# Designing a minibinder for Blastocystis p15

The target is transcriptional coactivator p15 from Blastocystis.

Target sequence: MQQRICSICCRISRSPVWKRSFAWISEPRYDDEYGWMISISSRKAVTVNEFRGEPSVNIREYVKLDDGRTAPTKKGIFLTEENYNALMKCEEQIKTMIEKTKKGETS

Starting binder: MSRRIRRFLERTVRRLERRLAASPGSPDPAADQQVDNQAKFIEQFLAGNISRSEVRRRSRNRIRRHQAGMPDSPQIQELIRVNEGILRALQ

Modelled complex:
């Protein structure tokens, strides 16, 4: 009896579908119009491209065309390298705010 | 490439560069980045760094992508017209 339950638990604990979907971000790829690109969801991507001699980072919603190519929408933000670096400096504070939000904390 | 086509492309680059220079405090840097990308694309063709067939392919793709993504943007509408003009010039 306990062996069957243990085997079932091991199979359930190895439910790779949601972990695989959650764990995987696209490989970086180069787009001939938008530069380096990583998809972070089905509709959102981060791109890195040059603008006026400086790197830029876009975090933006993209639409997918019939041929599998994507196009940026107005839903997003253009970040300078300085903006991006500032955002990354806030990473741990953002993680804390996320955990507080999950717990219903406001302070 | 013909002298007429070269002059058309050079005028187009100058027009795009003037648009970027006229708005130093850009309210829409993402759209301005697309204008800059277009100018660089045309300059690569003028320099002989990309083939005629590649320019045609990328120009067709840009029209479709612009129409799908930000069709309301005046900069994007101009870029659609620019790429249509490139395709007509290179028929």

All structures and binding effects described here are computed, not measured.

## Helix 3 and its flanks

What happens with L20->M, R65->K and A68->L together? The binder's L20 makes a backbone hydrogen bond to target R52, and its A68 rests on target L65. Binder R65 pairs with the target's D31 and D32, hydrogen bonds to the T70 backbone and lies against Y34, R69 and A71. The design is predicted to destabilize the complex severely. No reliable binding arrangement emerges, and the blame cannot be assigned to one swap.

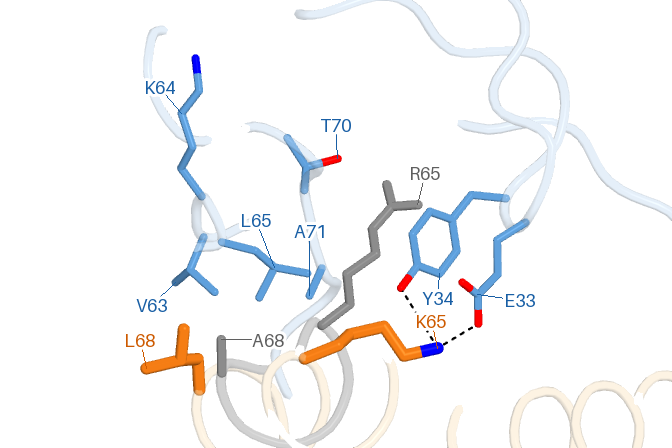
R65->K and A68->L near target Y34, L65, T70 and A71, with old side chains gray, new ones orange and target residues blue. Only one of the repeated predictions is pictured each time, with dashes for its possible hydrogen bonds; the text counts only contacts that most of the models share.

How do L20->F and M70->V fare? Binder L20 has its backbone bond to target R52, while M70 lies along the target's P72, T73 and K74. This pair is predicted to be very damaging, and the binder cannot be placed with confidence. Valine may be too short to replace methionine, but neither swap is tested alone.

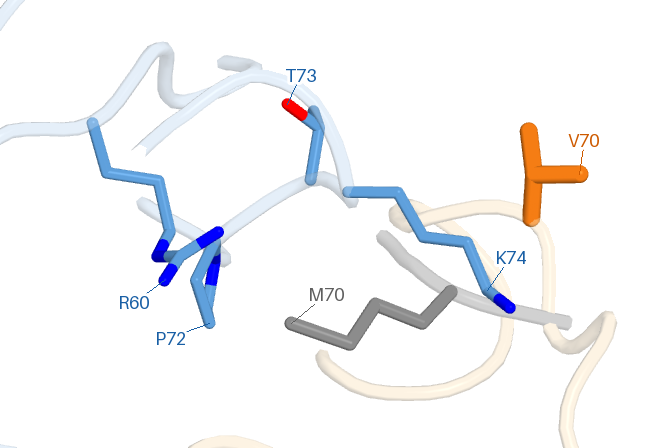
M70->V near target P72, T73 and K74, with the variant laid onto the earlier design's pose.

What does R64->F do on its own? The binder's arginine forms a salt bridge with target D67. The swap is predicted to destabilize the complex, leaving its geometry uncertain. A rigid aromatic ring may fit poorly at this polar edge.

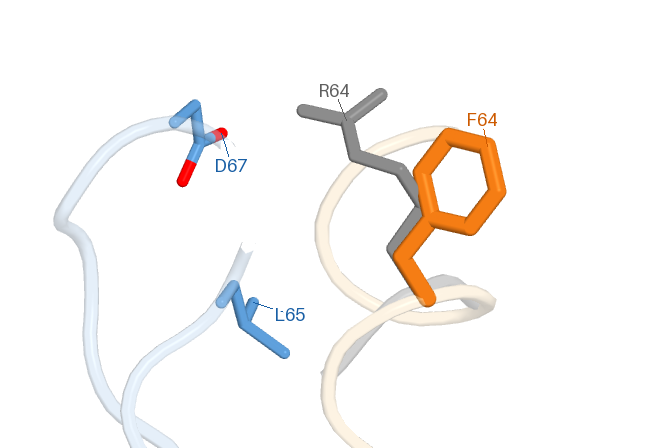
R64->F beside target L65 and D67.

And R64->N combined with R57->H? Binder R64 pairs with target D67, and R57 pairs with target D32 while sitting near the like-charged R69. The design is predicted to be tolerated, with no real change, so the starting binder remains the current lead. H57 finds no lasting partner and N64 only grazes target L65, suggesting that neither salt bridge is essential.

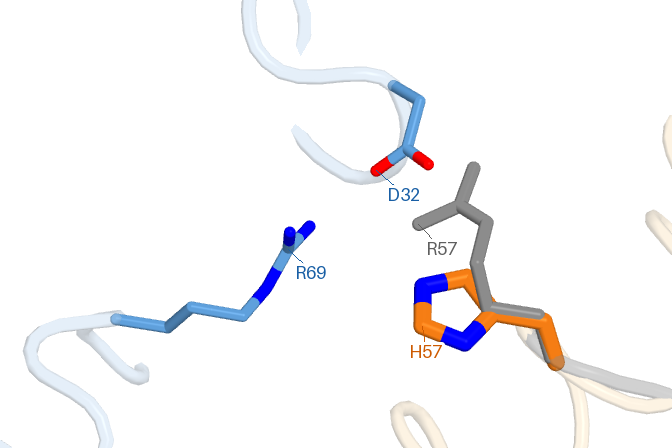
R57->H with target D32 and R69.

What comes of D28->I, R62->A and S73->D? The binder's D28 and S73 just brush target K74, while R62 forms a salt bridge with target E33. The predicted effect is neutral, and the swaps are not kept. I28 settles against the target's F51 and F78, but A62 and D73 have no steady contacts. Gains and losses may cancel.

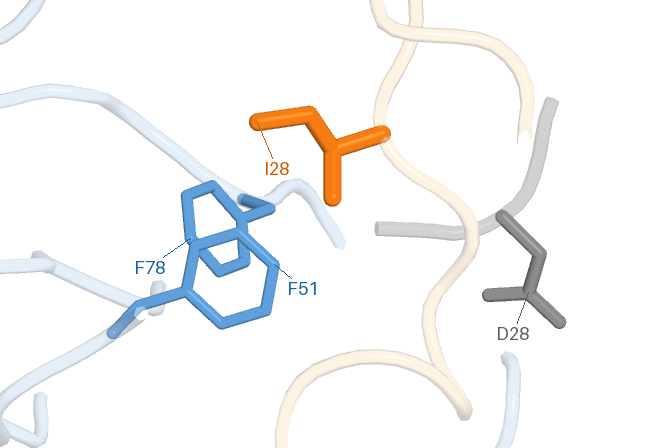
D28->I near target F51 and F78, with the old binder laid onto the new pose.

## Around the target's F51 and L65

What does D36->E change? The binder's aspartate sits against target F51. The swap is predicted to stabilize the complex, and this design becomes the current lead. E36 still touches F51, but also lies against target R52 and hydrogen bonds to its backbone. Since the charge is unchanged, the extra reach is the likely reason.

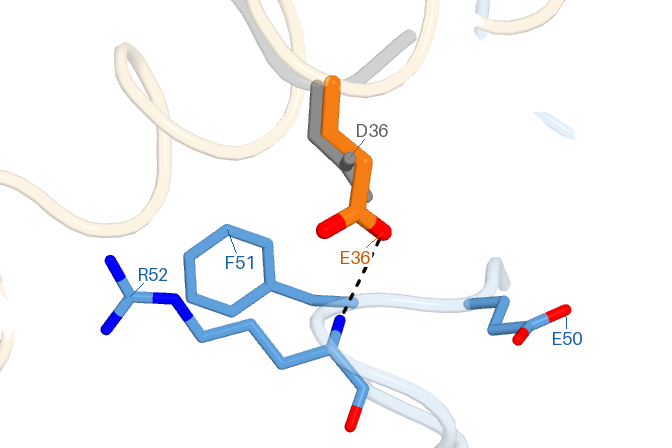
D36->E with target E50, F51 and R52.

How does the current lead respond to D32->E and A68->N? Binder D32 touches target F51, and A68 touches target L65. Together the swaps are predicted to be highly damaging. Both new residues keep those partners, although a backbone bond from binder P24 to target R52 disappears. The contacts do not readily explain so large a loss.

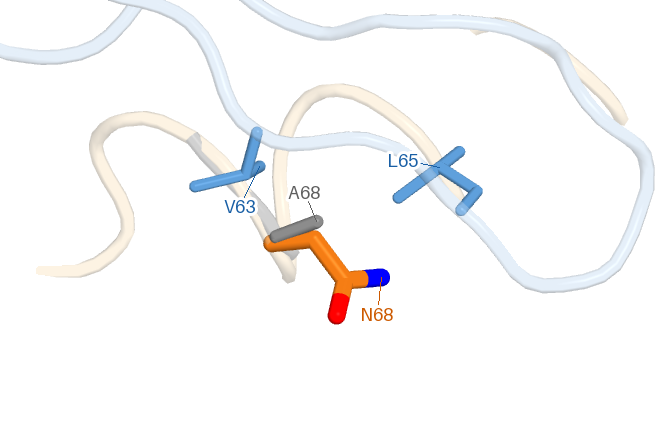
A68->N beside target V63 and L65.

What about E36->A with K40->I? Binder E36 engages the target's F51 and R52, and K40 forms a salt bridge with target E50. A large destabilization of the complex is predicted. A36 retains only F51, and I40 hardly reaches E50. Removing polar links to this part of the target probably matters, though the share of each swap is unknown.

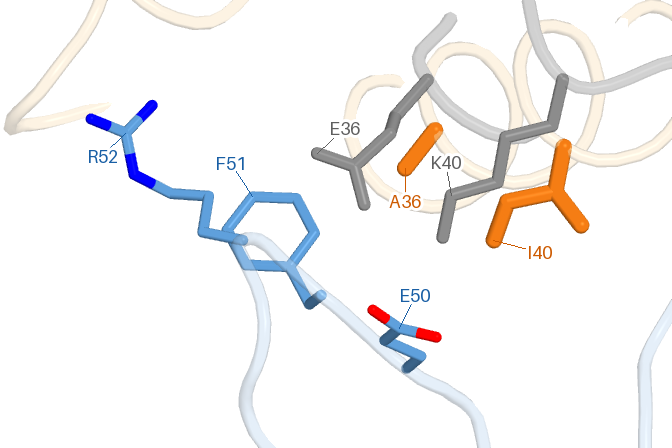
E36->A and K40->I with target E50, F51 and R52.

## Facing the target's D31 to Y34

Where do R58->K and S73->P take the design? Binder R58 holds target D32 through a salt bridge, close contact and a hydrogen bond to its backbone, while S73 skims target K74. The pair is predicted to be damaging. P73 now rests on K74, but K58 keeps only the salt bridge. Lysine may be unable to match the spread of hydrogen bonds that arginine offers, although proline could also contribute.

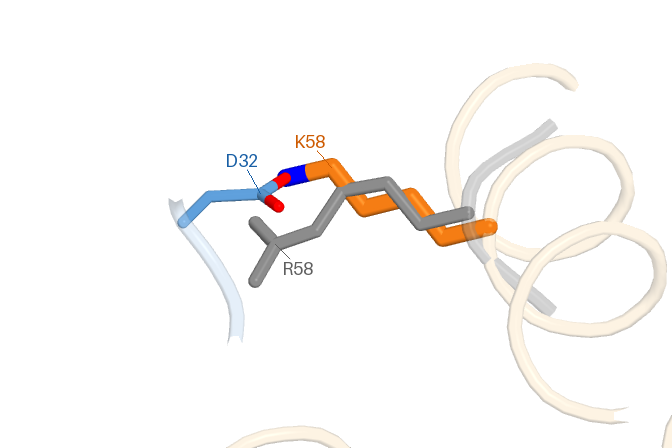
R58->K with target D32.

What is the effect of R65->Y? In the current lead, binder R65 pairs with the target's D31 and D32, touches Y34 and R69, and bonds to the T70 backbone. Tyrosine here is predicted to destabilize the complex. It lies against the target's L65, R69 and A71 but loses the salt bridges and the backbone bond. Surface contact alone seems a poor substitute beside this acidic patch.

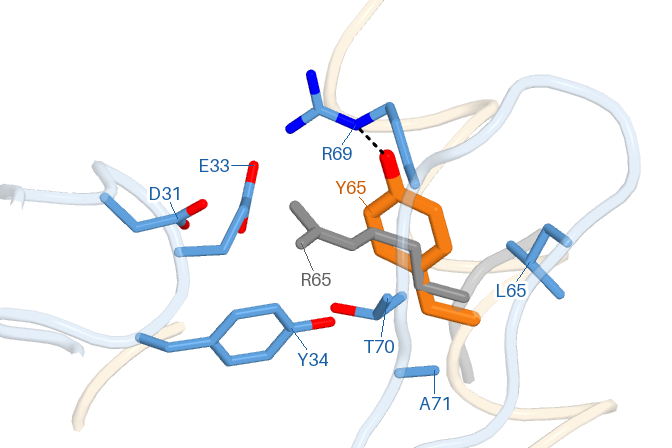
R65->Y among target D31, Y34, L65, R69, T70 and A71.

How does N37->Y play out? The binder's asparagine hydrogen bonds to the backbone of target E33. This swap is predicted to be damaging. The ring leans on the target's D32 and E33 without that bond, and binder Q33 loses touch with target F78. A large, uncharged ring probably has little to offer these acidic neighbours.

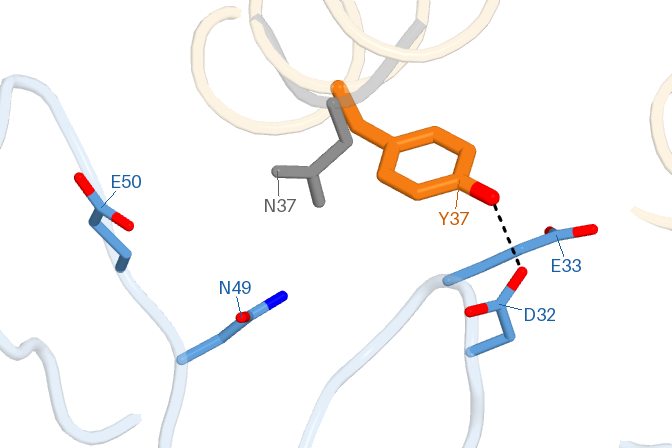
N37->Y near target D32, E33, N49 and E50.

## The target's L65 and the E50 to R52 stretch

What follows from A68->I? The binder's small alanine rests on target L65. Isoleucine is predicted to destabilize the complex, even though it touches both V63 and L65 on the target. Farther away, binder Q33 again slips off target F78. The added bulk may hold the helix away from its preferred position.

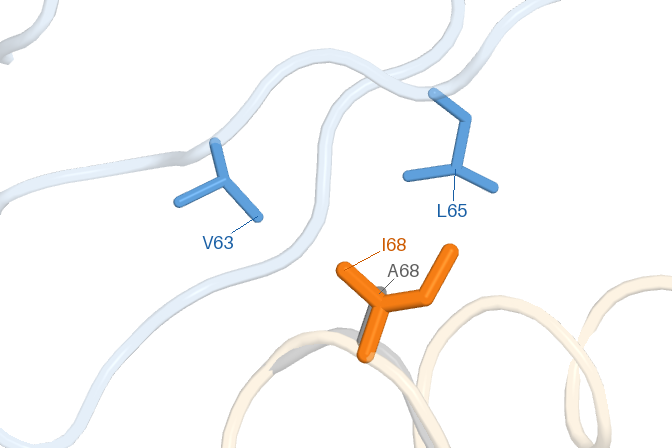
A68->I beside target V63 and L65.

What do D32->R, E36->D and R62->Q do together? Binder D32 touches target F51, E36 engages F51 and R52, and R62 pairs with target E33. The combination is predicted to be severely damaging, and no dependable placement is found. Returning to aspartate undoes an earlier gain, and R32 may repel the nearby target R52, but the causes cannot be separated.

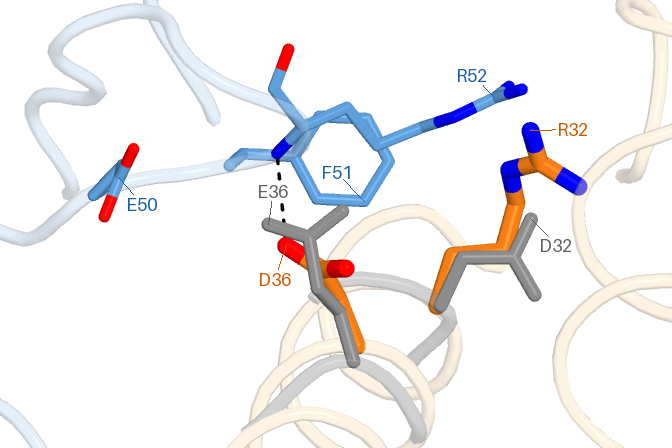
E36->D and D32->R near target E50, F51 and R52.

How about E36->Q with R64->I? Binder E36 touches the target's F51 and bonds to the R52 backbone, while R64 pairs with target D67 close to the like-charged R69. The design is predicted to be advantageous and takes over as the current lead, carrying both swaps. Q36 keeps those links to F51 and R52 and adds hydrogen bonds to the side chain and backbone of target E50. I64 lies against R69. Each swap removes a charge near a like charge, so either could be helping.

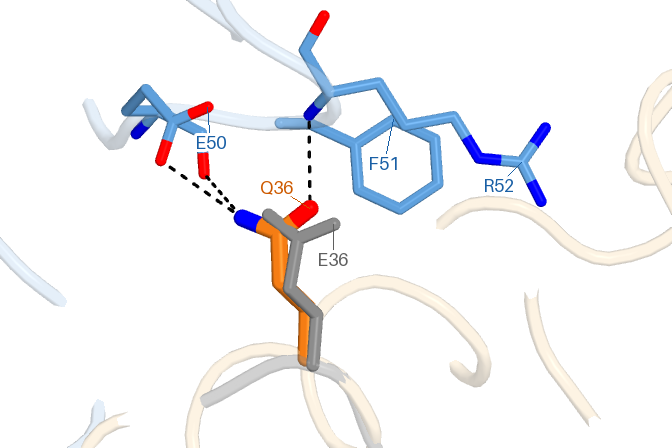
E36->Q with target E50, F51 and R52.

## Helix 2 and the target's strands

What does A30->F bring? The binder's alanine only just reaches the target's N58, R60 and F78. Phenylalanine is predicted to stabilize the complex, giving a new current lead. Its ring sits against the target's N58, R60 and P72, and binder Q33 regains its contacts with N58 and F78. The ring probably fills space that alanine leaves empty.

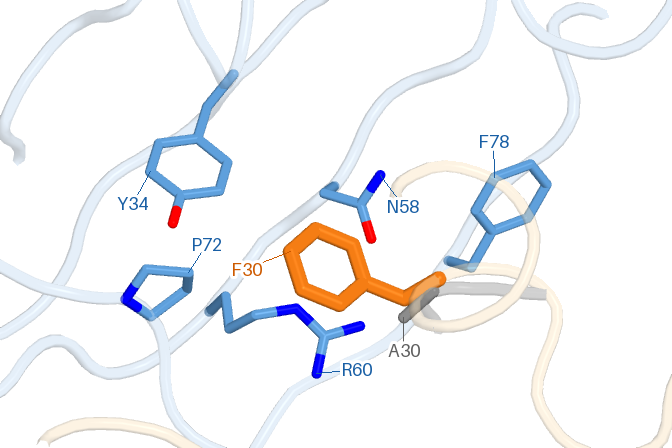
A30->F among target Y34, N58, R60, P72 and F78.

What happens when Q33->F, Q36->Y and N37->R arrive together? Binder Q33 touches the target's F51 and F78 and hydrogen bonds to E50, S56 and N58. Binder Q36 engages target E50 through R52, and N37 bonds to the backbone of target E33. The trio is predicted to be advantageous, and all three enter the current lead.

F33 nestles among the target's Y34, N49, F51 and F78. Y36 lies along target E50, F51 and R52, hydrogen bonding to E50 and the R52 backbone. R37 bonds to the E50 backbone and forms a salt bridge with its side chain, which binder K40 gives up. Aromatic contact and charge pairing plausibly both contribute.

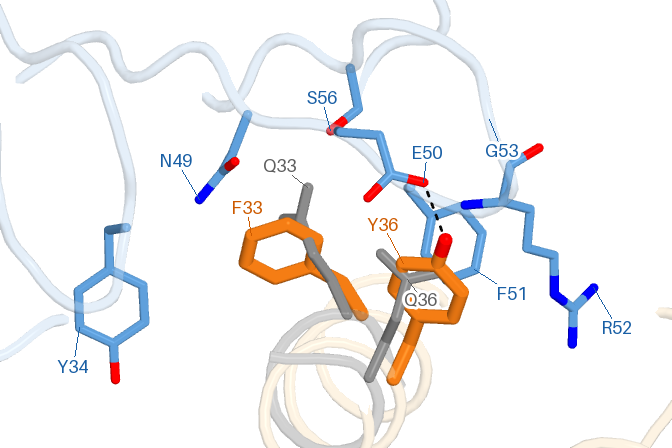
Q33->F and Q36->Y with target Y34, N49, E50, F51, R52 and S56.

What does Y36->E do in this setting? The binder's tyrosine covers target E50 through R52, with hydrogen bonds to E50 and R52. The swap is predicted to destabilize the complex. Glutamate keeps F51 and R52 but loses E50, whose charge may repel it. So the residue that is predicted to improve on aspartate falls short of tyrosine here.

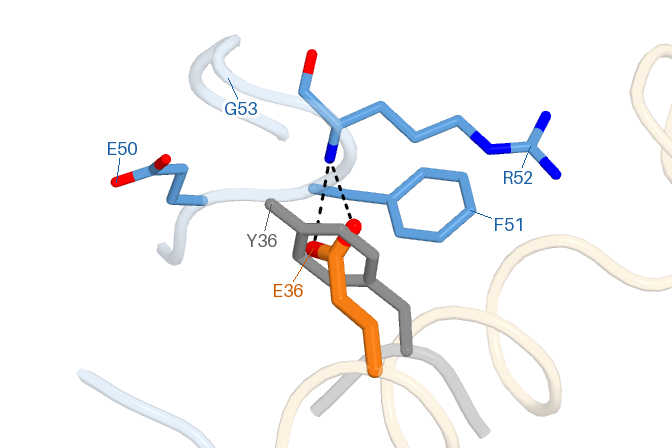
Y36->E with target E50, F51, R52 and G53.

## Helix 3 against the target's V63 to R69

How does I64->E compare? The binder's isoleucine lies against target R69. Glutamate is predicted to be tolerated, with no clear gain, so I64 stays. E64 keeps the contact and adds a salt bridge to R69, whose benefit may be offset by the cost of pulling both charges out of water.

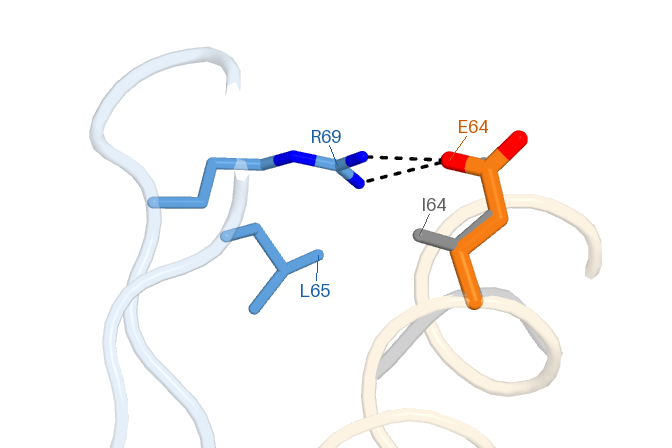
I64->E with target L65 and R69.

What results from A68->K? Binder A68 still rests on target L65. Lysine is predicted to be strongly damaging. It reaches the target's V63 as well as L65, while binder F33 loses target Y34 and binder R37 loses its bond to the E50 backbone. As with isoleucine, crowding is a likely cause, perhaps worsened by placing a charge against hydrophobic residues.

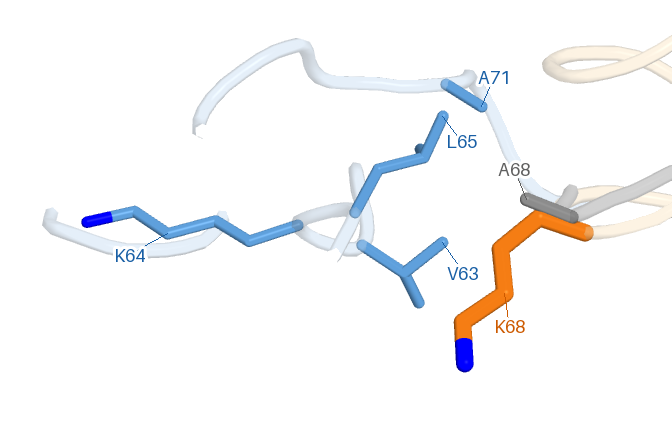
A68->K near target V63, K64, L65 and A71.

## What this target wants

The best design overall is the one that introduces F33, Y36 and R37. Relative to the start it carries A30->F, Q33->F, D36->Y, N37->R and R64->I, and it is predicted to stabilize the complex greatly, with a confidently modelled interface.

Final binder: MSRRIRRFLERTVRRLERRLAASPGSPDPFADFQVYRQAKFIEQFLAGNISRSEVRRRSRNRIIRHQAGMPDSPQIQELIRVNEGILRALQ

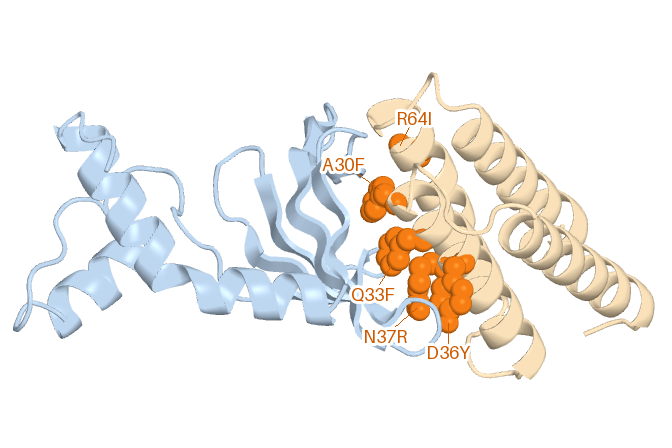
The final complex, with the target pale blue, the binder pale orange and side chains that differ from the start as orange spheres.

On binder helix 2, the predictions favor aromatic rings: F30 against the target's N58, R60 and P72, and F33 among its Y34, F51 and F78. Binder position 36 does well with a side chain long enough to bond to the target's R52 backbone, preferably an uncharged one that also engages E50. Binder R37 supplies a positive partner for E50, although it and F33 are only tested as part of a group.

On helix 3, the predictions favor keeping R58 and R65 against the target's acidic D31 to E33 stretch, though the evidence is more direct for R65. Binder position 64 accepts isoleucine or glutamate beside target R69. Position 68 is best left as alanine, since every design that enlarges it is predicted to lose stability. The predictions also argue against aromatic rings at binder positions 37, 64 and 65, and against assuming that an extra contact or salt bridge makes a better design.